# Mutating a minibinder against a DUF6221 family protein

The target was a DUF6221 family protein from Micromonospora haikouensis.

Target sequence: MTDDLAMWLDQQLENQRLKGETLKTMAYALPGEAARFLTQTGDFLIGDVYAKRRVLDDAAEYVRNGAEAATDGMAVRVREHLALAYAEQDGYREEWRPT

Starting binder sequence: SKKHEIKLEFLAFLAKLIREGDEEVAEEIKEALEAALKGDREKAREIMKKILRKNGVDEEKVEEWVEALLDMPADDLAILLYAVKLSLKEIEKQ

A model of the two together, with the target as the first chain:
């Protein structure tokens, strides 16, 4: 369960990063305002992925550093919350939805 | 993945057509995206096949790229449609 969520979420983040790169590639071929719009949108999607990956890394490190027993589940909850952004994507499991 | 590579090739080709083409090509692309966003899959398919065939895309890629269009989430279609509308506005200023 936890491994499945982590793998699935990583795939969604990578799909988003690739979408962002695709929009920026398309922007190179387009004029003016379209190029600026696609570049800005692509930069946001990529930056959002990097930010979310940093949060996941921090949560994993917090658990490894032997924090309070209550923190054992915090990394799982962080994954569950971040996965909500992708709940409409193929392969999302309702058991991952936070209660 | 293979699916993302096909989508990338397709979108790059559409961008090239908009940059190099006339207003008519950009309008046709806009119509295909509007049909797809409205859920009119057969209209989107017909328009996009015509665009791709007219511009020298071989039949195997036509089928792949039309499927890429029809598989796009509404959010992706909206982003692309807005970009095409911006491009048309720029062309009209010329």
């Amino acid at each position: 369960m936890t491994d499945d969520l982590a793998m699935w979420l990583d795939q969604q983040l990578e799909n988003q990063r690739l979408k962002g790169e695709t929009l920026k590639t398309m922007a190179y071929a387009l004029p003016g305002e379209a190029a600026r719009f696609l570049t800005q949108t692509g930069d946001f999607l990529i930056g959002d992925v990097y930010a979310k990956r940093r949060v996941l890394d921090d949560a994993a490190e917090y658990v490894r550093n032997g924090a309070e027993a209550a923190t054992d589940g915090m990394a799982v909850r962080v994954r569950e919350h971040l996965a909500l952004a992708y709940a409409e994507q193929d392969g999302y499991r309702e058991e991952w939805r936070p209660t | 993945s293979k699916k993302h590579e096909i989508k990338l090739e397709f979108l790059a080709f559409l961008a090239k057509l908009i940059r190099e083409g006339d207003e008519e090509v950009a309008e046709e692309i806009k119509e295909a995206l509007e049909a797809a966003l409205k859920g009119d899959r057969e209209k989107a398919r017909e328009i996009m096949k015509k665009i791709l065939r007219k511009n020298g895309v071989d039949e195997e890629k036509v089928e792949e790229w039309v499927e890429a269009l029809l598989d796009m989430p509404a959010d992706d279609l909206a982003i692309l449609l807005y970009a095409v509308k911006l491009s048309l506005k720029e062309i009209e200023k010329q």

All structures and binding effects described here were predicted by computation, not measured in a laboratory.

## Binder helices 1 and 5 at the target surface

Trial 1 introduced Arg19→Met/Ser87→Gln into the starting binder and was strongly disfavored by the calculation. Arg19, in helix 1, had rested against target Ala29 and hydrogen-bonded to its backbone, while Ser87, in helix 5, lay against target Pro31. The variant could not be placed reliably on the target. Methionine's side chain cannot donate that hydrogen bond, and glutamine needs more room than serine, so either mutation may have contributed. The starting design remained the incumbent.

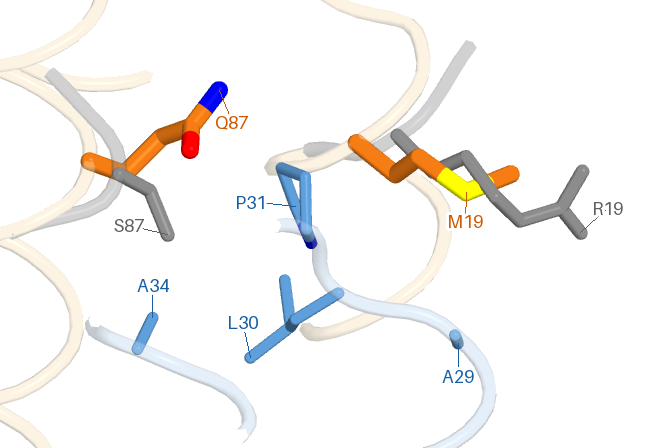
Arg19→Met/Ser87→Gln, with old side chains in gray, new ones in orange, and target Ala29, Leu30, Pro31 and Ala34 in blue. Throughout, dashed lines are the polar contacts of just the one model drawn; a bond that most other predictions lack is treated as absent in the text.

Trial 2, Tyr82→Arg in helix 5, was predicted to be helpful. Both side chains packed against target Phe37. Arginine can lay its methylene groups or its flat, charged tip against an aromatic ring, so it plausibly suited this site, although the unchanged contact did not explain the gain. This variant became the incumbent.

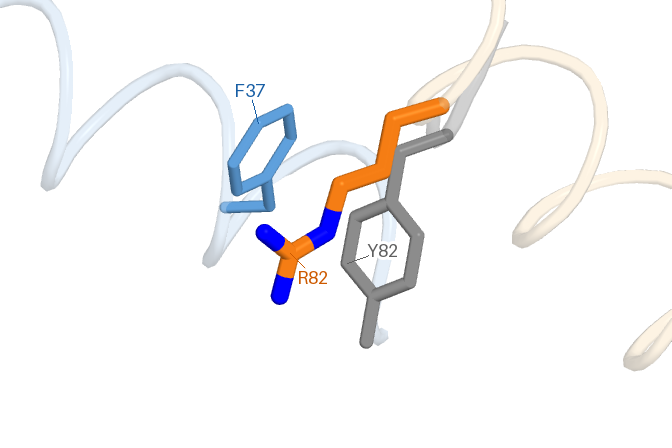
Tyr82→Arg beside target Phe37.

Trial 3 combined Leu8→Ser/Asp58→Ser and was expected to help. In helix 1, Leu8 had covered target Thr22 and Thr25, whereas serine only grazed Thr22. Loop position 58 had no persistent contact with the target in either form. A small polar residue may have suited the threonines better, but the two mutations' contributions could not be separated. Both were carried forward.

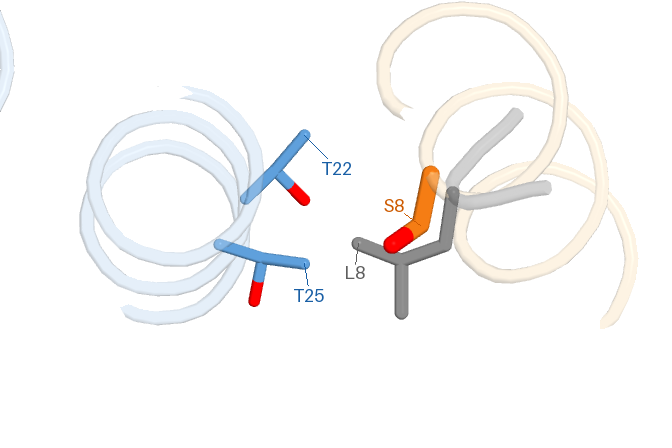
Leu8→Ser opposite target Thr22 and Thr25.

In trial 4, Arg19→Val/Ile79→Trp was predicted to be very harmful. The incumbent's Arg19 leaned on target Ala29, and Ile79, in helix 5, sat against target Leu23 and Phe37. No dependable bound arrangement emerged for the variant. Tryptophan may have been too bulky for that hydrophobic site, though losing the arginine could also have mattered. Neither mutation was kept.

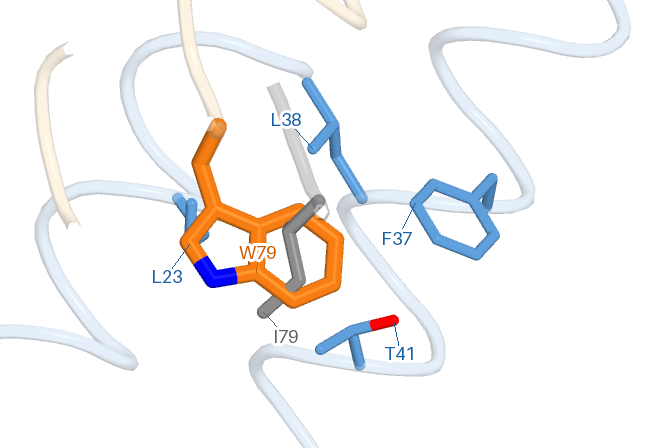
Ile79→Trp among target Leu23, Phe37, Leu38 and Thr41.

Trial 5 made Ala36→Gly/Asp76→Tyr, which the calculation favored. Asp76, in helix 5, had formed a salt bridge with target Lys19. Tyrosine packed against that lysine instead, while binder Asp75 took over the salt bridge and binder Ile79 gained contact with target Thr41. Adding packing while retaining a charge pair may explain the benefit, but the helix 2 mutation at position 36 could have contributed despite making no lasting target contact. Both entered the incumbent.

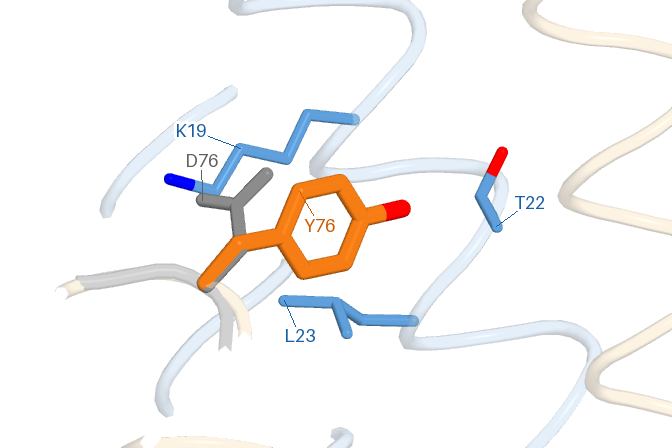
Asp76→Tyr with target Lys19, Thr22 and Leu23.

## The interface rim and the scaffold behind it

Trial 6, Ile51→Thr/Met72→Asp, was expected to hurt badly. Neither Ile51 in helix 3 nor Met72 in a loop had steadily touched the target, and the variant's position on the target was uncertain. The contacts offered no explanation, though exchanging two hydrophobic residues for polar ones might have disturbed the binder's own fold. The incumbent stood.

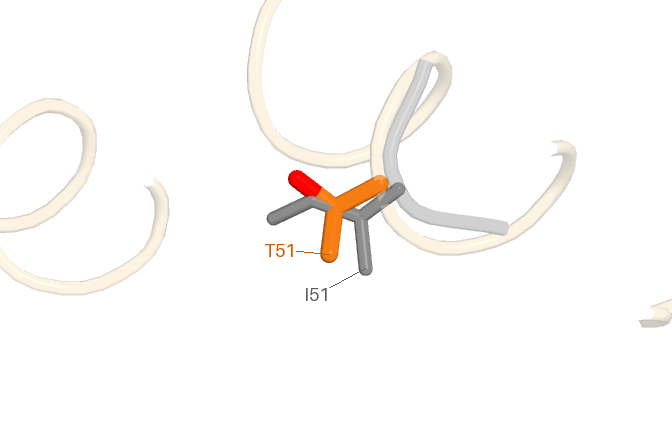
Ile51→Thr laid onto the earlier design's pose, with no target residue near enough to draw.

Trial 7 paired Arg19→Gly/Met72→Asp and was heavily disfavored. By this point, binder Arg19 only brushed target Ala29, so little direct contact was at stake, yet the variant yielded no trustworthy complex. Glycine can loosen a helix, but the aspartate shared with trial 6 was also a suspect. Both mutations were discarded.

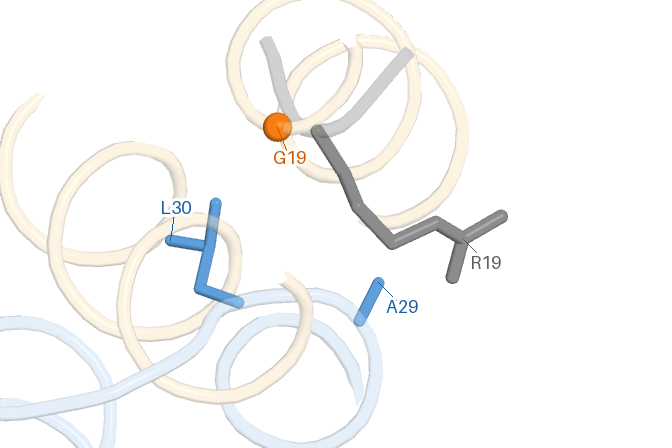
Arg19→Gly laid onto the earlier design's pose, near target Ala29 and Leu30.

Trial 8 tested Phe13→Tyr/Glu90→Asp, predicted to be harmless but of no clear benefit. Glu90, in helix 5, had skimmed target Gly32 and Glu33, and the shorter aspartate hydrogen-bonded to the backbone of that Glu33. Helix 1 position 13 had no steady partner on the target before or after, while binder Ala15 lost its packing against target Met26. The gain and loss may have offset each other. The incumbent was retained.

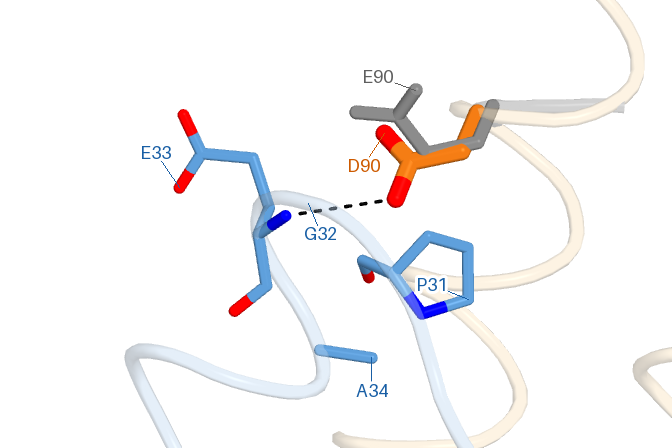
Glu90→Asp beside target Pro31, Gly32, Glu33 and Ala34.

In trial 9, His4→Asn/Val57→Ala was neither favored nor disfavored. His4, early in helix 1, had lain against target Asn15 and Leu18, and asparagine kept only the leucine contact. Loop position 57 did not steadily engage the target with either side chain. The contact with target Asn15 therefore seemed dispensable, at least in this pairing. Neither mutation was adopted.

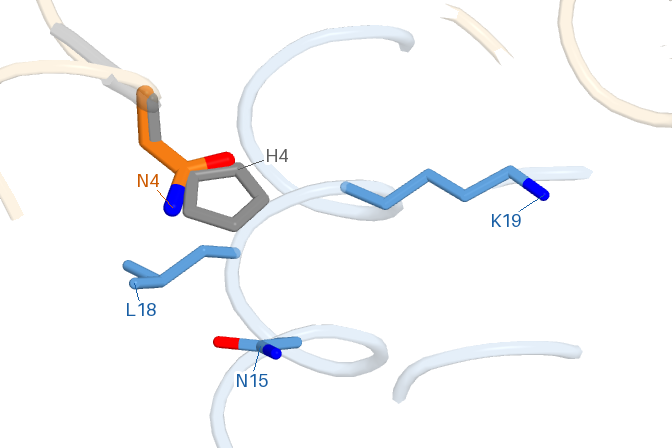
His4→Asn near target Asn15, Leu18 and Lys19.

## The hydrophobic patch and its surroundings

Trial 10 introduced Arg82→Tyr/Ala83→Asp, and the calculation disfavored it by a wide margin. These helix 5 neighbors had contacted target Phe37 and Leu38, respectively, and the variant had no reliable placement. Tyr82 reversed the gain of trial 2 but had been compatible with the starting complex. That cast more suspicion on Asp83, which would put a charge against a hydrophobic leucine. The pair was dropped.

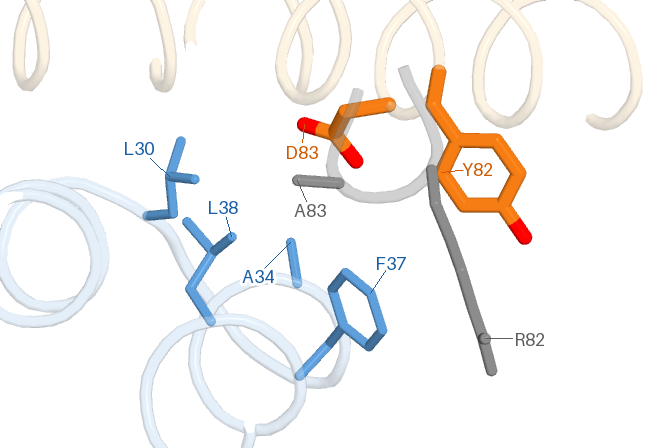
Arg82→Tyr/Ala83→Asp with target Leu30, Ala34, Phe37 and Leu38.

Trial 11, His4→Leu/Ile18→Asn in helix 1, was predicted to do substantial harm. Leu4 retained contact with target Leu18 but lost target Asn15. Binder Ile18 had packed against target Leu30, which asparagine scarcely reached. Because trial 9 had tolerated the same contact loss at position 4, the weakened hydrophobic pairing at position 18 was the likelier cause, although it was not tested alone. The incumbent was unchanged.

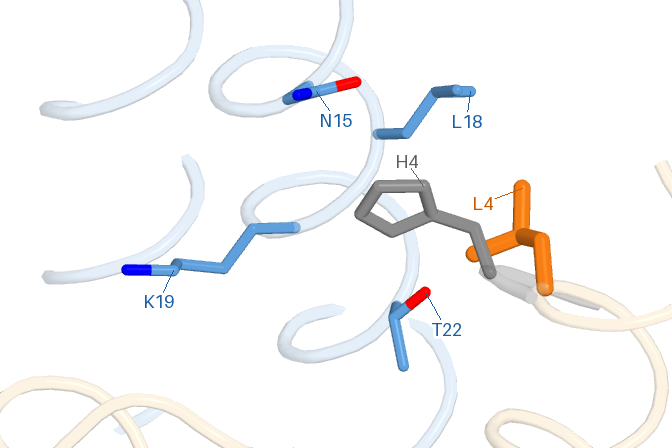
His4→Leu near target Asn15, Leu18, Lys19 and Thr22.

Trial 12 brought in Leu11→Phe/Ile79→Tyr and was expected to hurt considerably. In helix 1, Phe11 kept leucine's contact with target Met26 and added target Thr22. Tyr79 met the same target residues as isoleucine: Leu23, Phe37 and Thr41. No lost contact accounted for the outcome. The larger, rigid rings may have fitted poorly where branched aliphatic side chains had nested, so touching more of the target did not ensure a better prediction. Both were set aside.

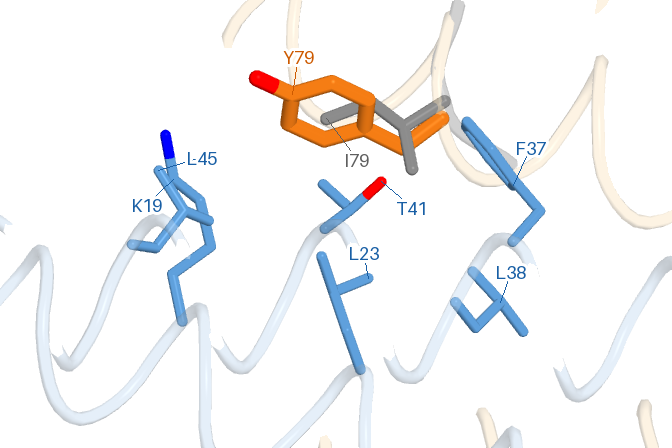
Ile79→Tyr amid target residues including Leu23, Phe37, Leu38 and Thr41.

Trial 13 applied Met72→Asp alone, which was predicted to be severely harmful. Although this loop methionine had no stable target contact, replacing it left the bound arrangement unresolved. It may have supported the binder's core or helped position the nearby helix 5, roles poorly suited to a short, charged side chain. This mutation was enough to account for trials 6 and 7, leaving the effects of Ile51→Thr and Arg19→Gly unknown. Met72 stayed.

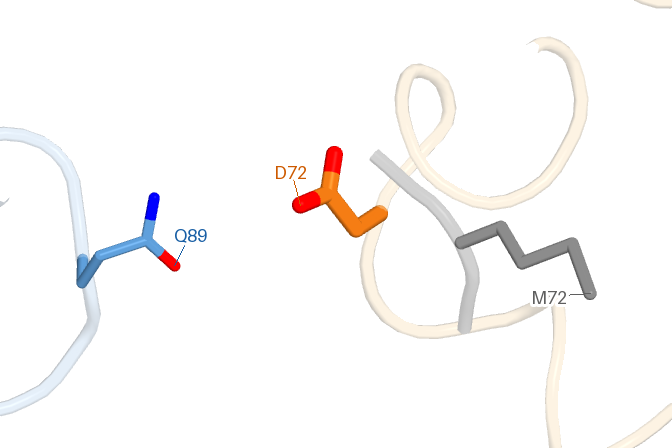
Met72→Asp laid onto the earlier design's pose, with target Gln89.

In trial 14, Ala15→Ile/Ile79→Gln was strongly disfavored. Ala15, in helix 1, had nestled against target Met26, Ala29 and Leu30, and Ile79 against target Leu23, Phe37 and Thr41. The variant gave no credible complex. Isoleucine might have crowded the alanine's site, while glutamine would bring a polar amide onto a mostly hydrophobic surface. Either could have been responsible, and neither was kept.

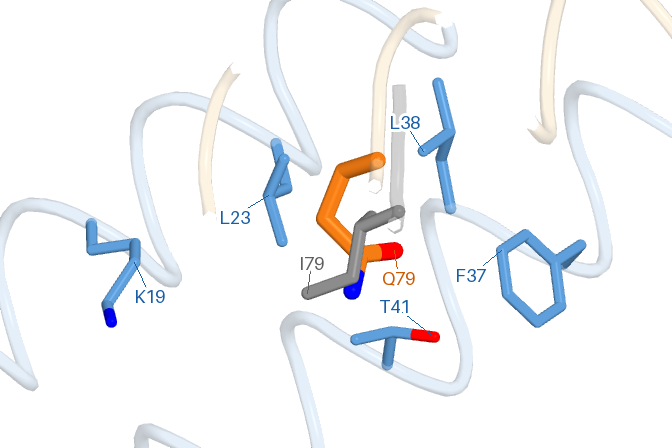
Ile79→Gln with target Lys19, Leu23, Phe37, Leu38 and Thr41.

Trial 15, Glu90→Asp on its own, was expected to make little difference. Where glutamate had lightly touched target Gly32 and Glu33, aspartate made glancing contacts from target Pro31 through Ala34. The backbone hydrogen bond of trial 8 did not recur, suggesting that neither acid served as a firm anchor here. The incumbent kept Glu90.

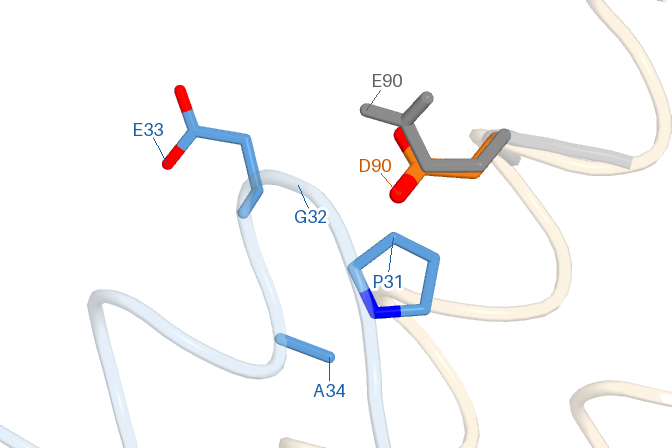
Glu90→Asp alongside target Pro31, Gly32, Glu33 and Ala34.

Trial 16 combined Tyr76→Asp/Ala83→Arg and was predicted to be highly harmful. Binder Tyr76 had rested on target Lys19 and binder Ala83 on target Leu38, but the variant's contacts could not be assigned with confidence. Asp76 had been accommodated in earlier complexes, so a long, charged arginine in place of alanine seemed the greater problem. That reading agreed with trial 10, though both trials also reversed an accepted mutation. The incumbent remained in place.

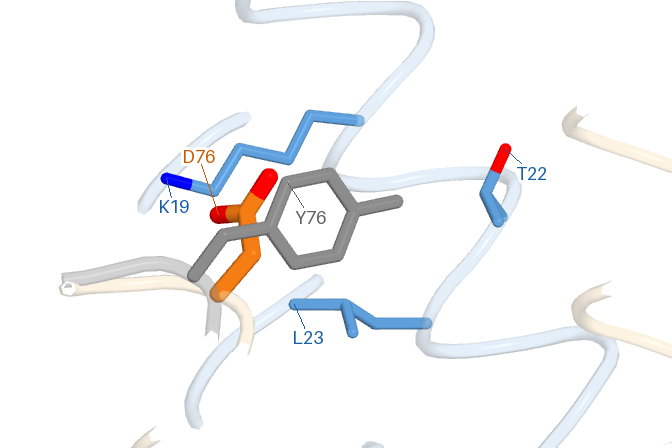
Tyr76→Asp laid onto the earlier design's pose, near target Lys19, Thr22 and Leu23.

## The whole interface

The best design overall was the incumbent from trial 5, carrying Leu8→Ser/Ala36→Gly/Asp58→Ser/Asp76→Tyr/Tyr82→Arg. The calculation strongly favored it over the start, and its interface was predicted with confidence.

Final binder sequence: SKKHEIKSEFLAFLAKLIREGDEEVAEEIKEALEAGLKGDREKAREIMKKILRKNGVSEEKVEEWVEALLDMPADYLAILLRAVKLSLKEIEKQ

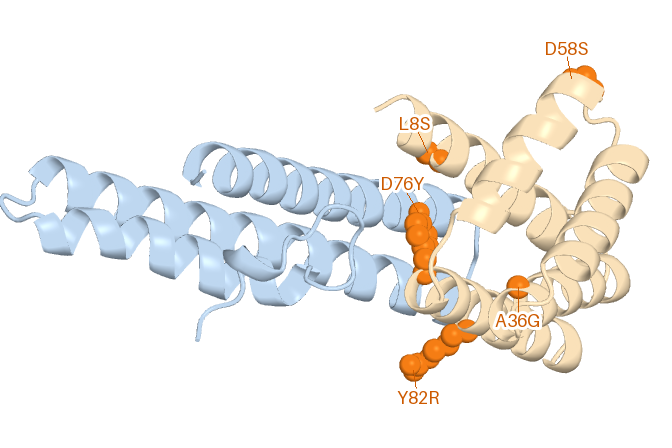
The final complex, with the target in pale blue, the binder in pale orange, and side chains that differ from the start as orange spheres.

The predictions favored a binder that covered the target's hydrophobic patch with aliphatic side chains from helices 1 and 5. Binder Leu11, Ala15 and Leu80 gathered around target Met26, and binder Ala15 and Ile18 met target Leu30. Binder Ile79 and Leu86 shared target Phe37, while binder Ala83 lay against target Leu38.

Around that center, the calculation preferred arginine to tyrosine at binder position 82, the only gain isolated to one mutation. Favored combinations also placed a small Ser8 by target Thr22 and gave target Lys19 both a packing partner, Tyr76, and an acidic partner, Asp75. At the rim, the binder tolerated asparagine at position 4 and either acid at position 90.

The clearest change to avoid was binder Met72→Asp, despite its lack of a steady role in contacting the target. On evidence from paired mutations only, the predictions also argued against replacing binder Arg19, and for keeping position 11 free of aromatic bulk, position 15 small, position 18 hydrophobic, position 79 aliphatic rather than aromatic or polar, and position 83 small and uncharged.